# Shaping a nanobody against a carrier domain-containing protein

Target, a carrier domain-containing protein from *Corallococcus llansteffanensis*: MMRPELRNTVIDEVMKRVRAGMAAPPDDGAELASLGIDSMDIITILTNLEKRAGLDFDRIVGLTPPKTLEDLLTMVEGACA

Starting nanobody: QVQLVESGGGLVRPGGSLRLSCAASGSIDSIFIMGWYRQAPGKQRELVARIVIDGYTIYADSVKGRFTISRDNAKNAVYLQMNSLKPEDTAVYYCNAYVLDFTFGAYWGQGTQVTVSS

Modelled complex:
Amino acid sequence: MMRPELRNTVIDEVMKRVRAGMAAPPDDGAELASLGIDSMDIITILTNLEKRAGLDFDRIVGLTPPKTLEDLLTMVEGACA
Amino acid sequence: QVQLVESGGGLVRPGGSLRLSCAASGSIDSIFIMGWYRQAPGKQRELVARIVIDGYTIYADSVKGRFTISRDNAKNAVYLQMNSLKPEDTAVYYCNAYVLDFTFGAYWGQGTQVTVSS
Repeated sequence: MMRPELRNTVIDEVMKRVRAGMAAPPDDGAELASLGIDSMDIITILTNLEKRAGLDFDRIVGLTPPKTLEDLLTMVEGACA
Repeated sequence: QVQLVESGGGLVRPGGSLRLSCAASGSIDSIFIMGWYRQAPGKQRELVARIVIDGYTIYADSVKGRFTISRDNAKNAVYLQMNSLKPEDTAVYYCNAYVLDFTFGAYWGQGTQVTVSS
């Protein structure tokens, strides 16, 4: 299970970039594209997580971009200590 | 493949300025971030500044207000203007690029020495 503070940081970055009018965090199975999050948003989220949570970009080399919130959470968990 | 070539390092007195350059060549269409890291002797490599393809910039707190990253998309180059340099800025500065094609990838330059000393 992902550490709650890391999960909360990821959700915070995601919620900053979702479509206007969304009041609550989406299900982990939600597709990021359906939330209005494009590849540039994903890049911005990951760069902010390097600063906020110590995300190591070298740990994501070789991975495909996340499609769902669950994919993003899994990627971030693997890239943070 | 992406190749990165840094230039502009050197020796400068405290309070001085330097401008680093990094030119990218090769399969450059997939670059989504270019940036600068630095490593002082006995320390871990740390982020200095980066610029995303859309122009968004991030700076380390220790360099905010003193360093400016900029990008020339026509030349596939990034620049780091370093003002008000301090002895603590002494390090090898590395250009890096992150790419996204089918997967994420990373490329690094060989580094350029910056020395801030009386």

The site combined a helical face of the target, including M40, I43, E50, F57 and D58, with a loop running from V61 to P66. The binder's CDR1 and CDR2 lay against the helices, and its CDR3 followed the loop.

All structures and effects of sequence changes were inferred by computation, and none was measured. Each design was made from, and compared with, the best one so far, called the template. Changed residues always belong to the binder, and numbering is sequential along each chain rather than by an antibody scheme.

## The CDR3 tip and CDR1

The first design made the change F102→V in CDR3, where phenylalanine rested on target T64. When this was modeled, the stability of the complex was essentially unaffected, and the template stayed. Valine only grazed target T64 and P65, suggesting that the ring had contributed little.

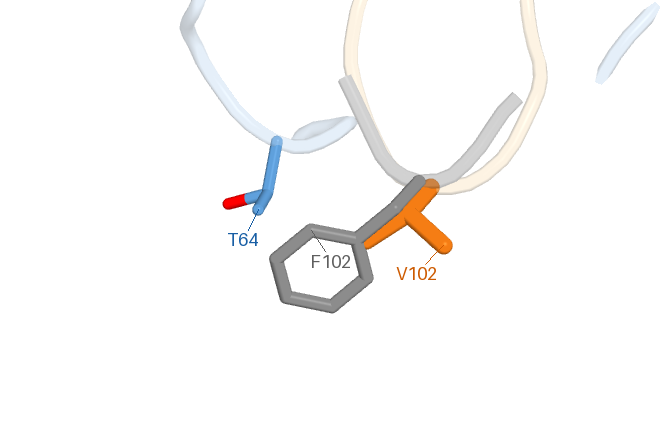
F102→V beside target T64, with the old side chain in gray, the new one in orange and target residues in blue. These views use one predicted model apiece and draw its polar contacts as dashes; only those that persist from model to model count as bonds in the text.

F102→G was next paired with G105→E, at a CDR3 glycine that brushed target V61. Judged against the template, the pair made no clear difference to predicted binding and was not kept. Both new residues met the target only lightly. Position 102 apparently could do without a side chain.

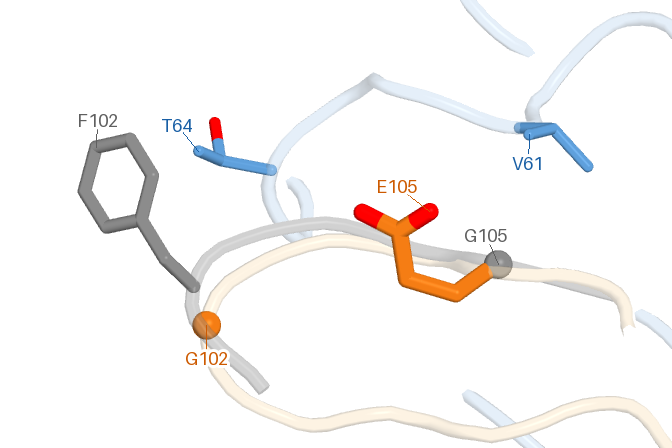
F102→G and G105→E near target V61 and T64.

In CDR1, I33→S replaced an isoleucine lying against target I43 and F57. Modeled engagement was comparable to that of the template, which remained in place. Serine made no steady contact, while binder I58 picked up target K51. The isoleucine's hydrophobic contacts seemed dispensable.

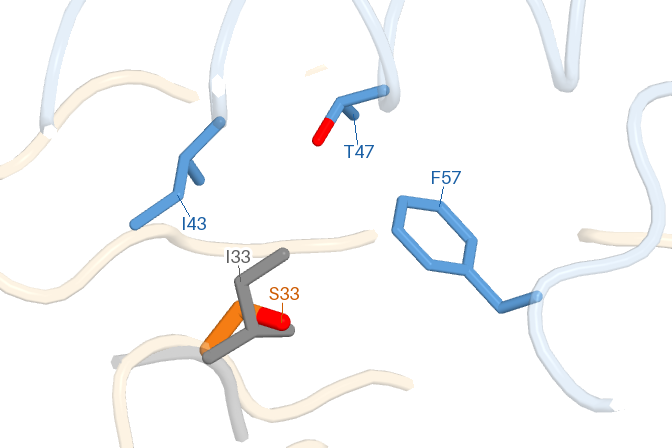
I33→S near target I43, T47 and F57.

## The helical face

D54→P in CDR2 was combined with L100→M in CDR3. The aspartate had touched target M40, and the leucine target P65. The pair was predicted to make a tighter binder, and this design became the template. Proline barely reached M40, but methionine kept P65 and added target S39 and I43. Its long, flexible side chain plausibly bridged loop and helix, although proline may also have helped by stiffening CDR2, and neither change was tested alone.

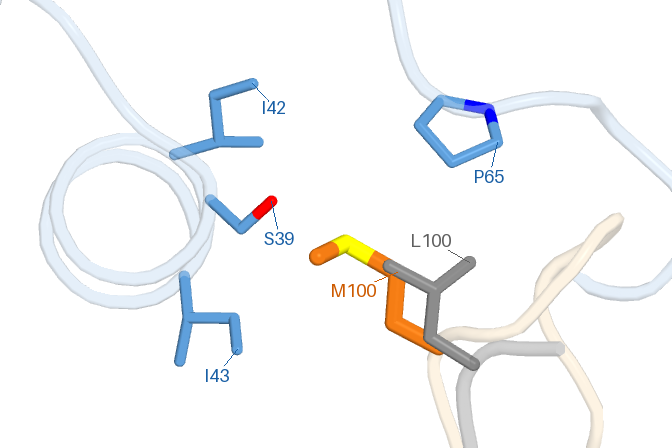
L100→M among target S39, I42, I43 and P65.

I33→S returned alongside I58→K in CDR2. In this template, I33 leaned on target F57 and I58 skimmed target E50. The variant gained predicted affinity, and both changes were carried forward. Serine scarcely touched F57, which binder R50 now contacted, and lysine formed a salt bridge with target E50. Since I33→S had been neutral earlier, the charge pairing was the likelier cause, though it was not isolated.

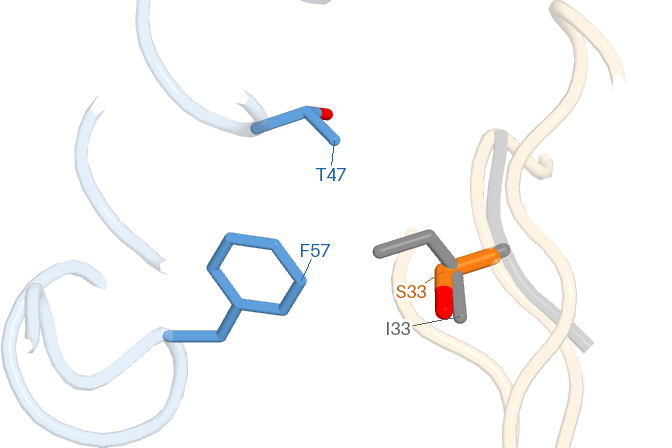
I33→S near target T47 and F57.

## The acidic patch and the base of CDR3

Y98→V came with F102→W. The CDR3 tyrosine lay against target F57 and D58 and hydrogen-bonded to the latter, while F102 now only grazed target T64 and P65. Modeled in complex, the variant seemed a far weaker binder and was dropped. Valine had no steady contact, tryptophan remained peripheral, and binder K58 lost its salt bridge. A short, nonpolar residue at 98 probably could not replace tyrosine, even though binder Y37 took up a hydrogen bond to target D58.

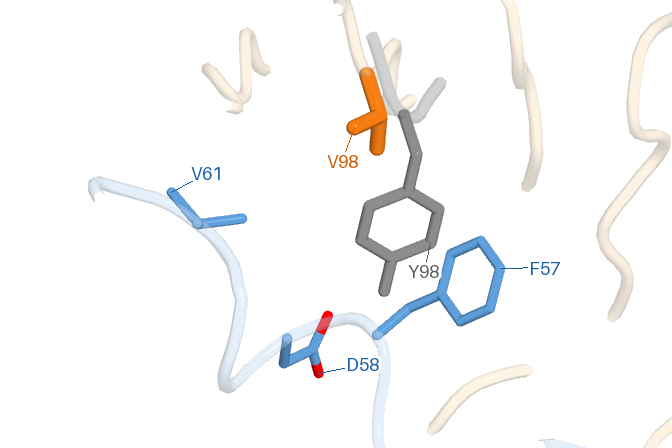
Y98→V near target F57, D58 and V61.

The next design joined R50→E in CDR2 with F104→M in CDR3. Arginine formed a salt bridge with target E50 and lay against target F57. Phenylalanine sat in a pocket of target L46, I60, T64, P65, P66 and M75, its backbone hydrogen-bonded to that of target G62 and L63. When the pair was modeled, the complex was greatly destabilized, and the template stood. No reliable binding arrangement emerged. Setting one glutamate against another may have caused repulsion, but the loss of the ring could also have mattered.

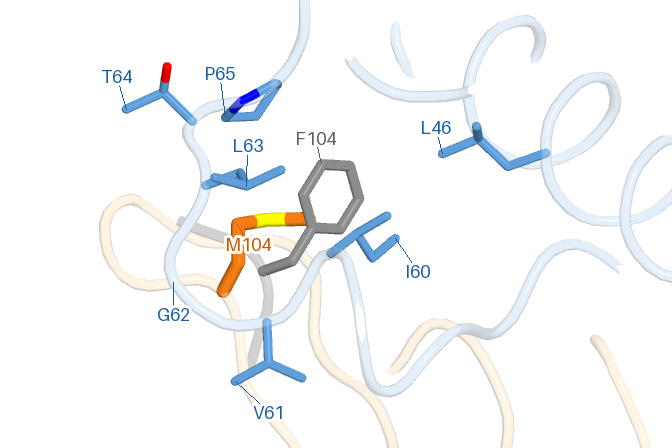
F104→M laid onto the template's pose, with target L46, I60 and V61 through P65.

K58→L and G105→N replaced the lysine paired with target E50 and the glycine near target V61. Relative to the template, they diminished predicted binding and were discarded. Leucine rested on target K51, and asparagine hardly touched V61. Losing a positive charge beside the target's glutamate was a plausible cause, though the asparagine could have contributed.

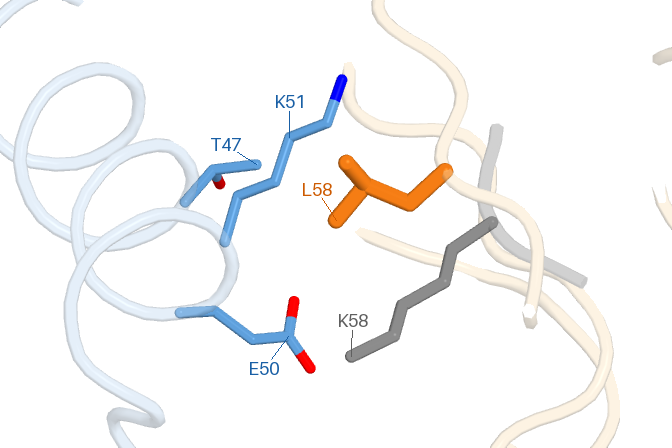
K58→L near target T47, E50 and K51.

R50→I removed the arginine that met target E50 and F57, while A106→V enlarged a CDR3 residue just touching target V61. Computed engagement fell sharply, so neither was kept. The binder could not be placed with confidence. Isoleucine offered hydrophobic surface but no charge for the target's glutamate, and valine's part in the result was unresolved.

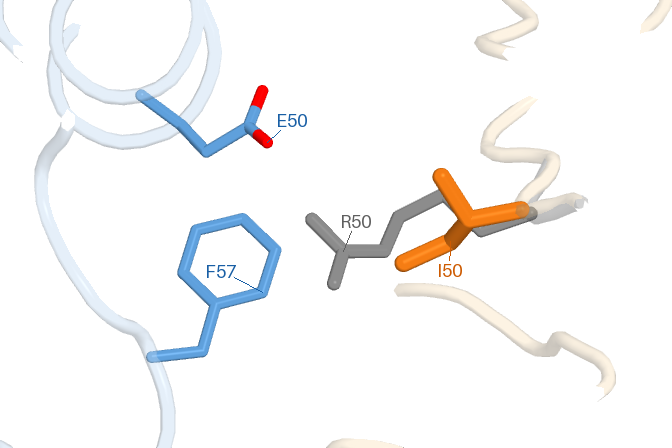
R50→I laid onto the template's pose, with target E50 and F57.

Y98→Q was paired with F102→V, replacing the tyrosine on target F57 and D58 and the phenylalanine near target T64 and P65. The prediction was a looser binder, and the template was retained. Glutamine kept F57 but missed D58, valine stayed peripheral, and binder R50 lost contact with F57. Because F102→V had been neutral in the starting design, suspicion fell on position 98, where polarity alone seemed insufficient.

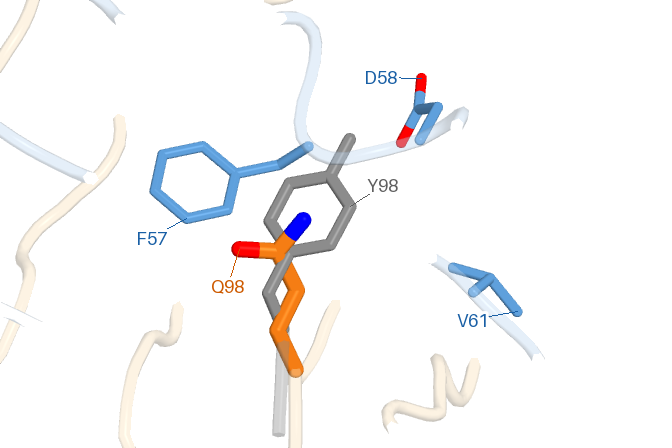
Y98→Q near target F57, D58 and V61.

## The rim and the hydrophobic pocket

I53→T altered a CDR2 residue resting on target M40, and F102→L again altered the residue skirting target T64 and P65. The variant kept about the same predicted affinity and was not adopted. Threonine, β-branched like isoleucine, preserved the M40 contact, and leucine touched the loop as lightly as phenylalanine had.

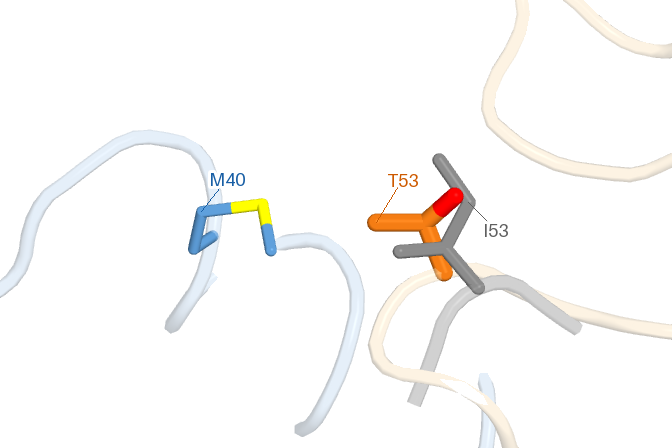
I53→T beside target M40.

Y98→L and F104→W changed both the tyrosine on target F57 and D58 and the phenylalanine in the pocket. In the model this was a weaker binder, and it was set aside. Tryptophan kept the backbone hydrogen bonds and reached target I42, but gave up target T64. Leucine only brushed target F57 and V61, and binder K58 lost its salt bridge. Either the missing polar group at 98 or the bulkier ring might have been responsible.

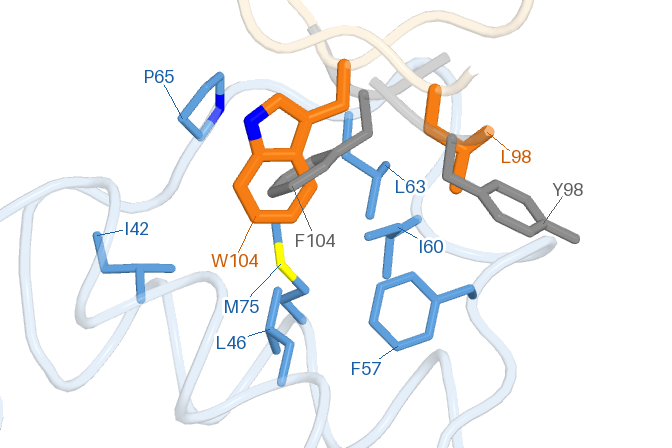
F104→W and Y98→L among target I42, L46, F57, I60, L63, P65 and M75.

Y56→F took the hydroxyl from a CDR2 residue lying on target T47 and K51, while F104→Y added one to the ring in the pocket. When both were modeled, the complex was about as stable as before, leaving the template unchanged. The new F56 lay on target T44 and T47. The new Y104 lost target L46 and T64 but held the rest of the pocket and the backbone hydrogen bonds. Both positions appeared to accept a similar ring.

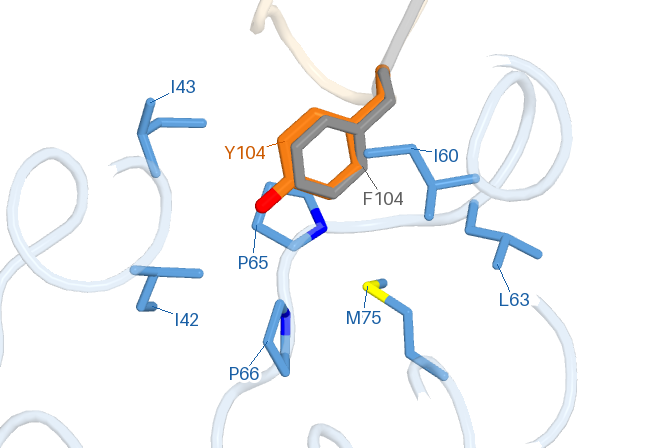
F104→Y among target I42, I43, I60, L63, P65, P66 and M75.

## The partners of target F57 and the neighboring loop

R50→I was tried again, now with G105→D. The arginine had engaged target E50 and F57, and the glycine had skimmed target V61. Against the template, predicted binding was greatly diminished, and the design was rejected. No dependable pose was found. An acidic residue at 105 had been tolerated in an earlier design, which pointed toward the missing arginine.

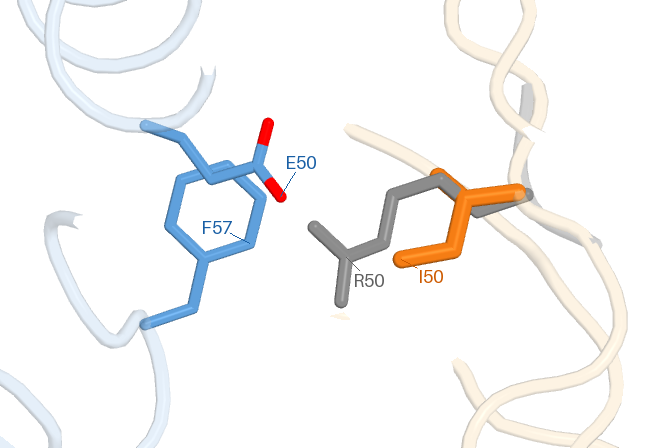
R50→I laid onto the template's pose, with target E50 and F57.

R50→N tested the same partner of target E50 and F57 on its own. Modeled engagement was much reduced, and the template stayed. The binder adopted a different pose, with asparagine against target V61 and G62 and hydrogen-bonded to the G62 backbone. This single change supported the inference that arginine's charge and reach held the original orientation.

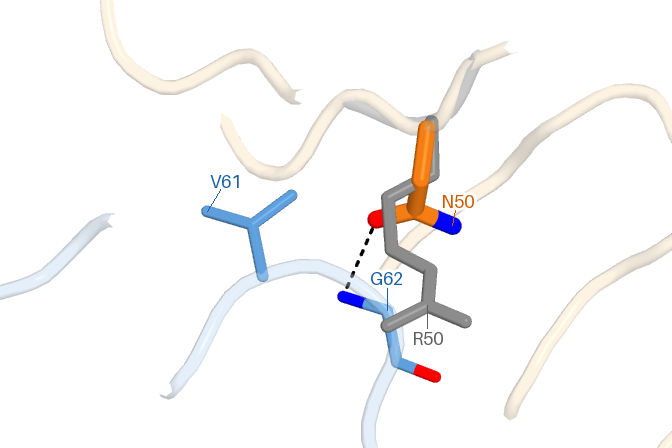
R50→N near target V61 and G62, with the old binder laid onto the new pose.

Y98→D was combined with T103→W, replacing the tyrosine on target F57 and D58 and a CDR3 threonine lying along target G62, L63 and T64. The pair was predicted to make a far looser binder and was not kept. The complex had no trustworthy arrangement. Aspartate may have repelled target D58, tryptophan may have crowded the loop, or both.

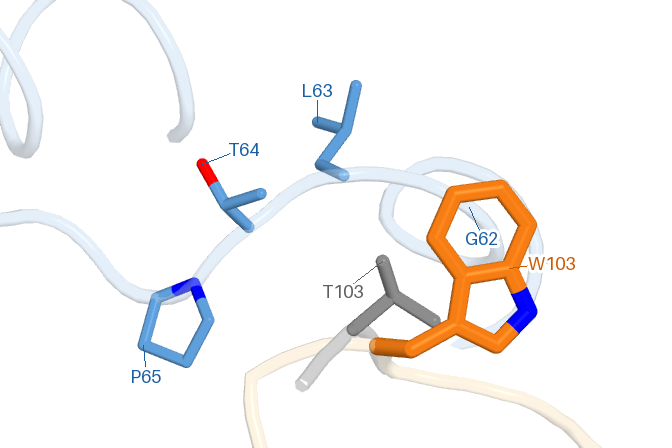
T103→W laid onto the template's pose, with target G62, L63, T64 and P65.

Y98→K alone replaced the tyrosine that touched target F57 and hydrogen-bonded to target D58. The variant gained predicted affinity and became the template. Lysine kept both contacts and formed a salt bridge with D58. Binder Y37 also hydrogen-bonded to that aspartate, and binder A106 settled against target V61, although binder K58 lost its salt bridge. Lysine probably suited the spot because its hydrocarbon stem could lie on the target's ring while its charged tip met the acid.

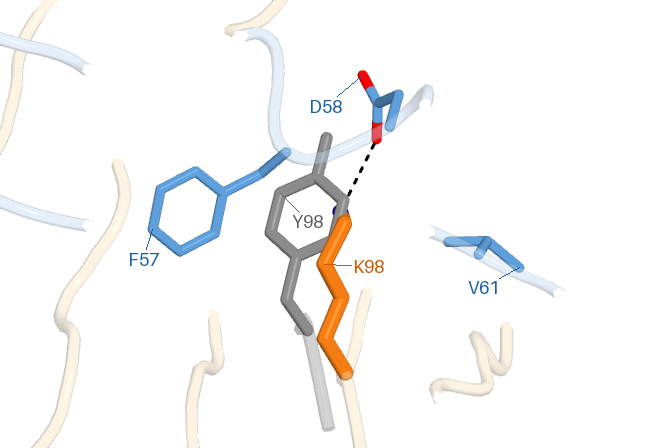
Y98→K near target F57, D58 and V61.

A106→K replaced the alanine now resting on target V61. The modeled variant appeared to be a far weaker binder, and alanine was retained. Lysine still touched V61, but binder Y37 no longer lay against target D58, nor binder R50 against target F57. The long, charged side chain may have disturbed the neighboring fit, though these contacts did not fully explain so large a loss.

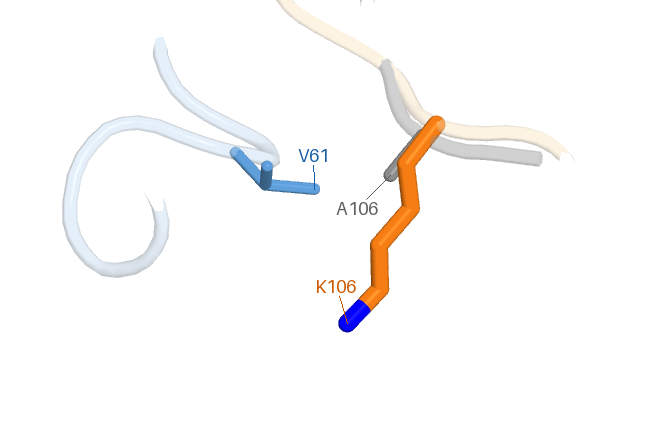
A106→K beside target V61.

## The interface as a whole

The best design carried I33→S, D54→P, I58→K, Y98→K and L100→M. Its interface was confidently modeled, and its predicted binding was far better than that of the starting nanobody.

Final sequence: QVQLVESGGGLVRPGGSLRLSCAASGSIDSIFSMGWYRQAPGKQRELVARIVIPGYTKYADSVKGRFTISRDNAKNAVYLQMNSLKPEDTAVYYCNAKVMDFTFGAYWGQGTQVTVSS

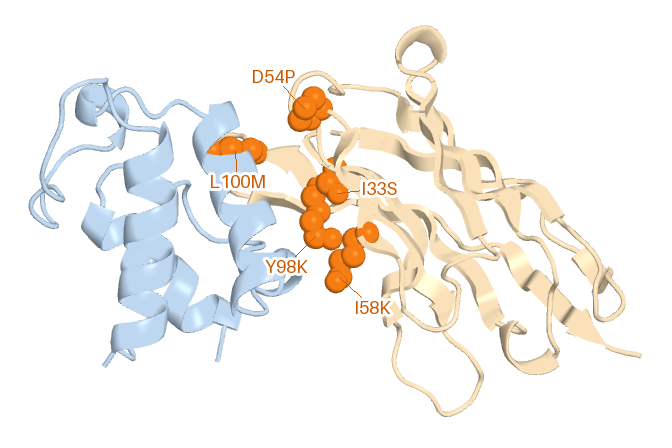
The final complex, with the target in pale blue, the binder in pale orange and side chains that differ from the start as orange spheres.

The predictions favored long, positively charged side chains facing the target's acids: binder R50 against target E50 and binder K98 against target D58, each also lying on target F57. Lysine at binder position 58 appeared helpful, although its salt bridge did not persist.

Along the target's loop, they favored phenylalanine or tyrosine at binder position 104, seated in the hydrophobic pocket with its backbone bonded to target G62 and L63. The best design supported this with M100 reaching from loop to helix and with the compact T103 and A106. Binder positions 33, 53 and 102 tolerated smaller side chains.

The predictions argued against replacing binder R50, against lysine at 106 and, less directly, against acidic, aliphatic or short neutral residues at 98. Positive charge was favored where a target acid lay within reach to pair with it.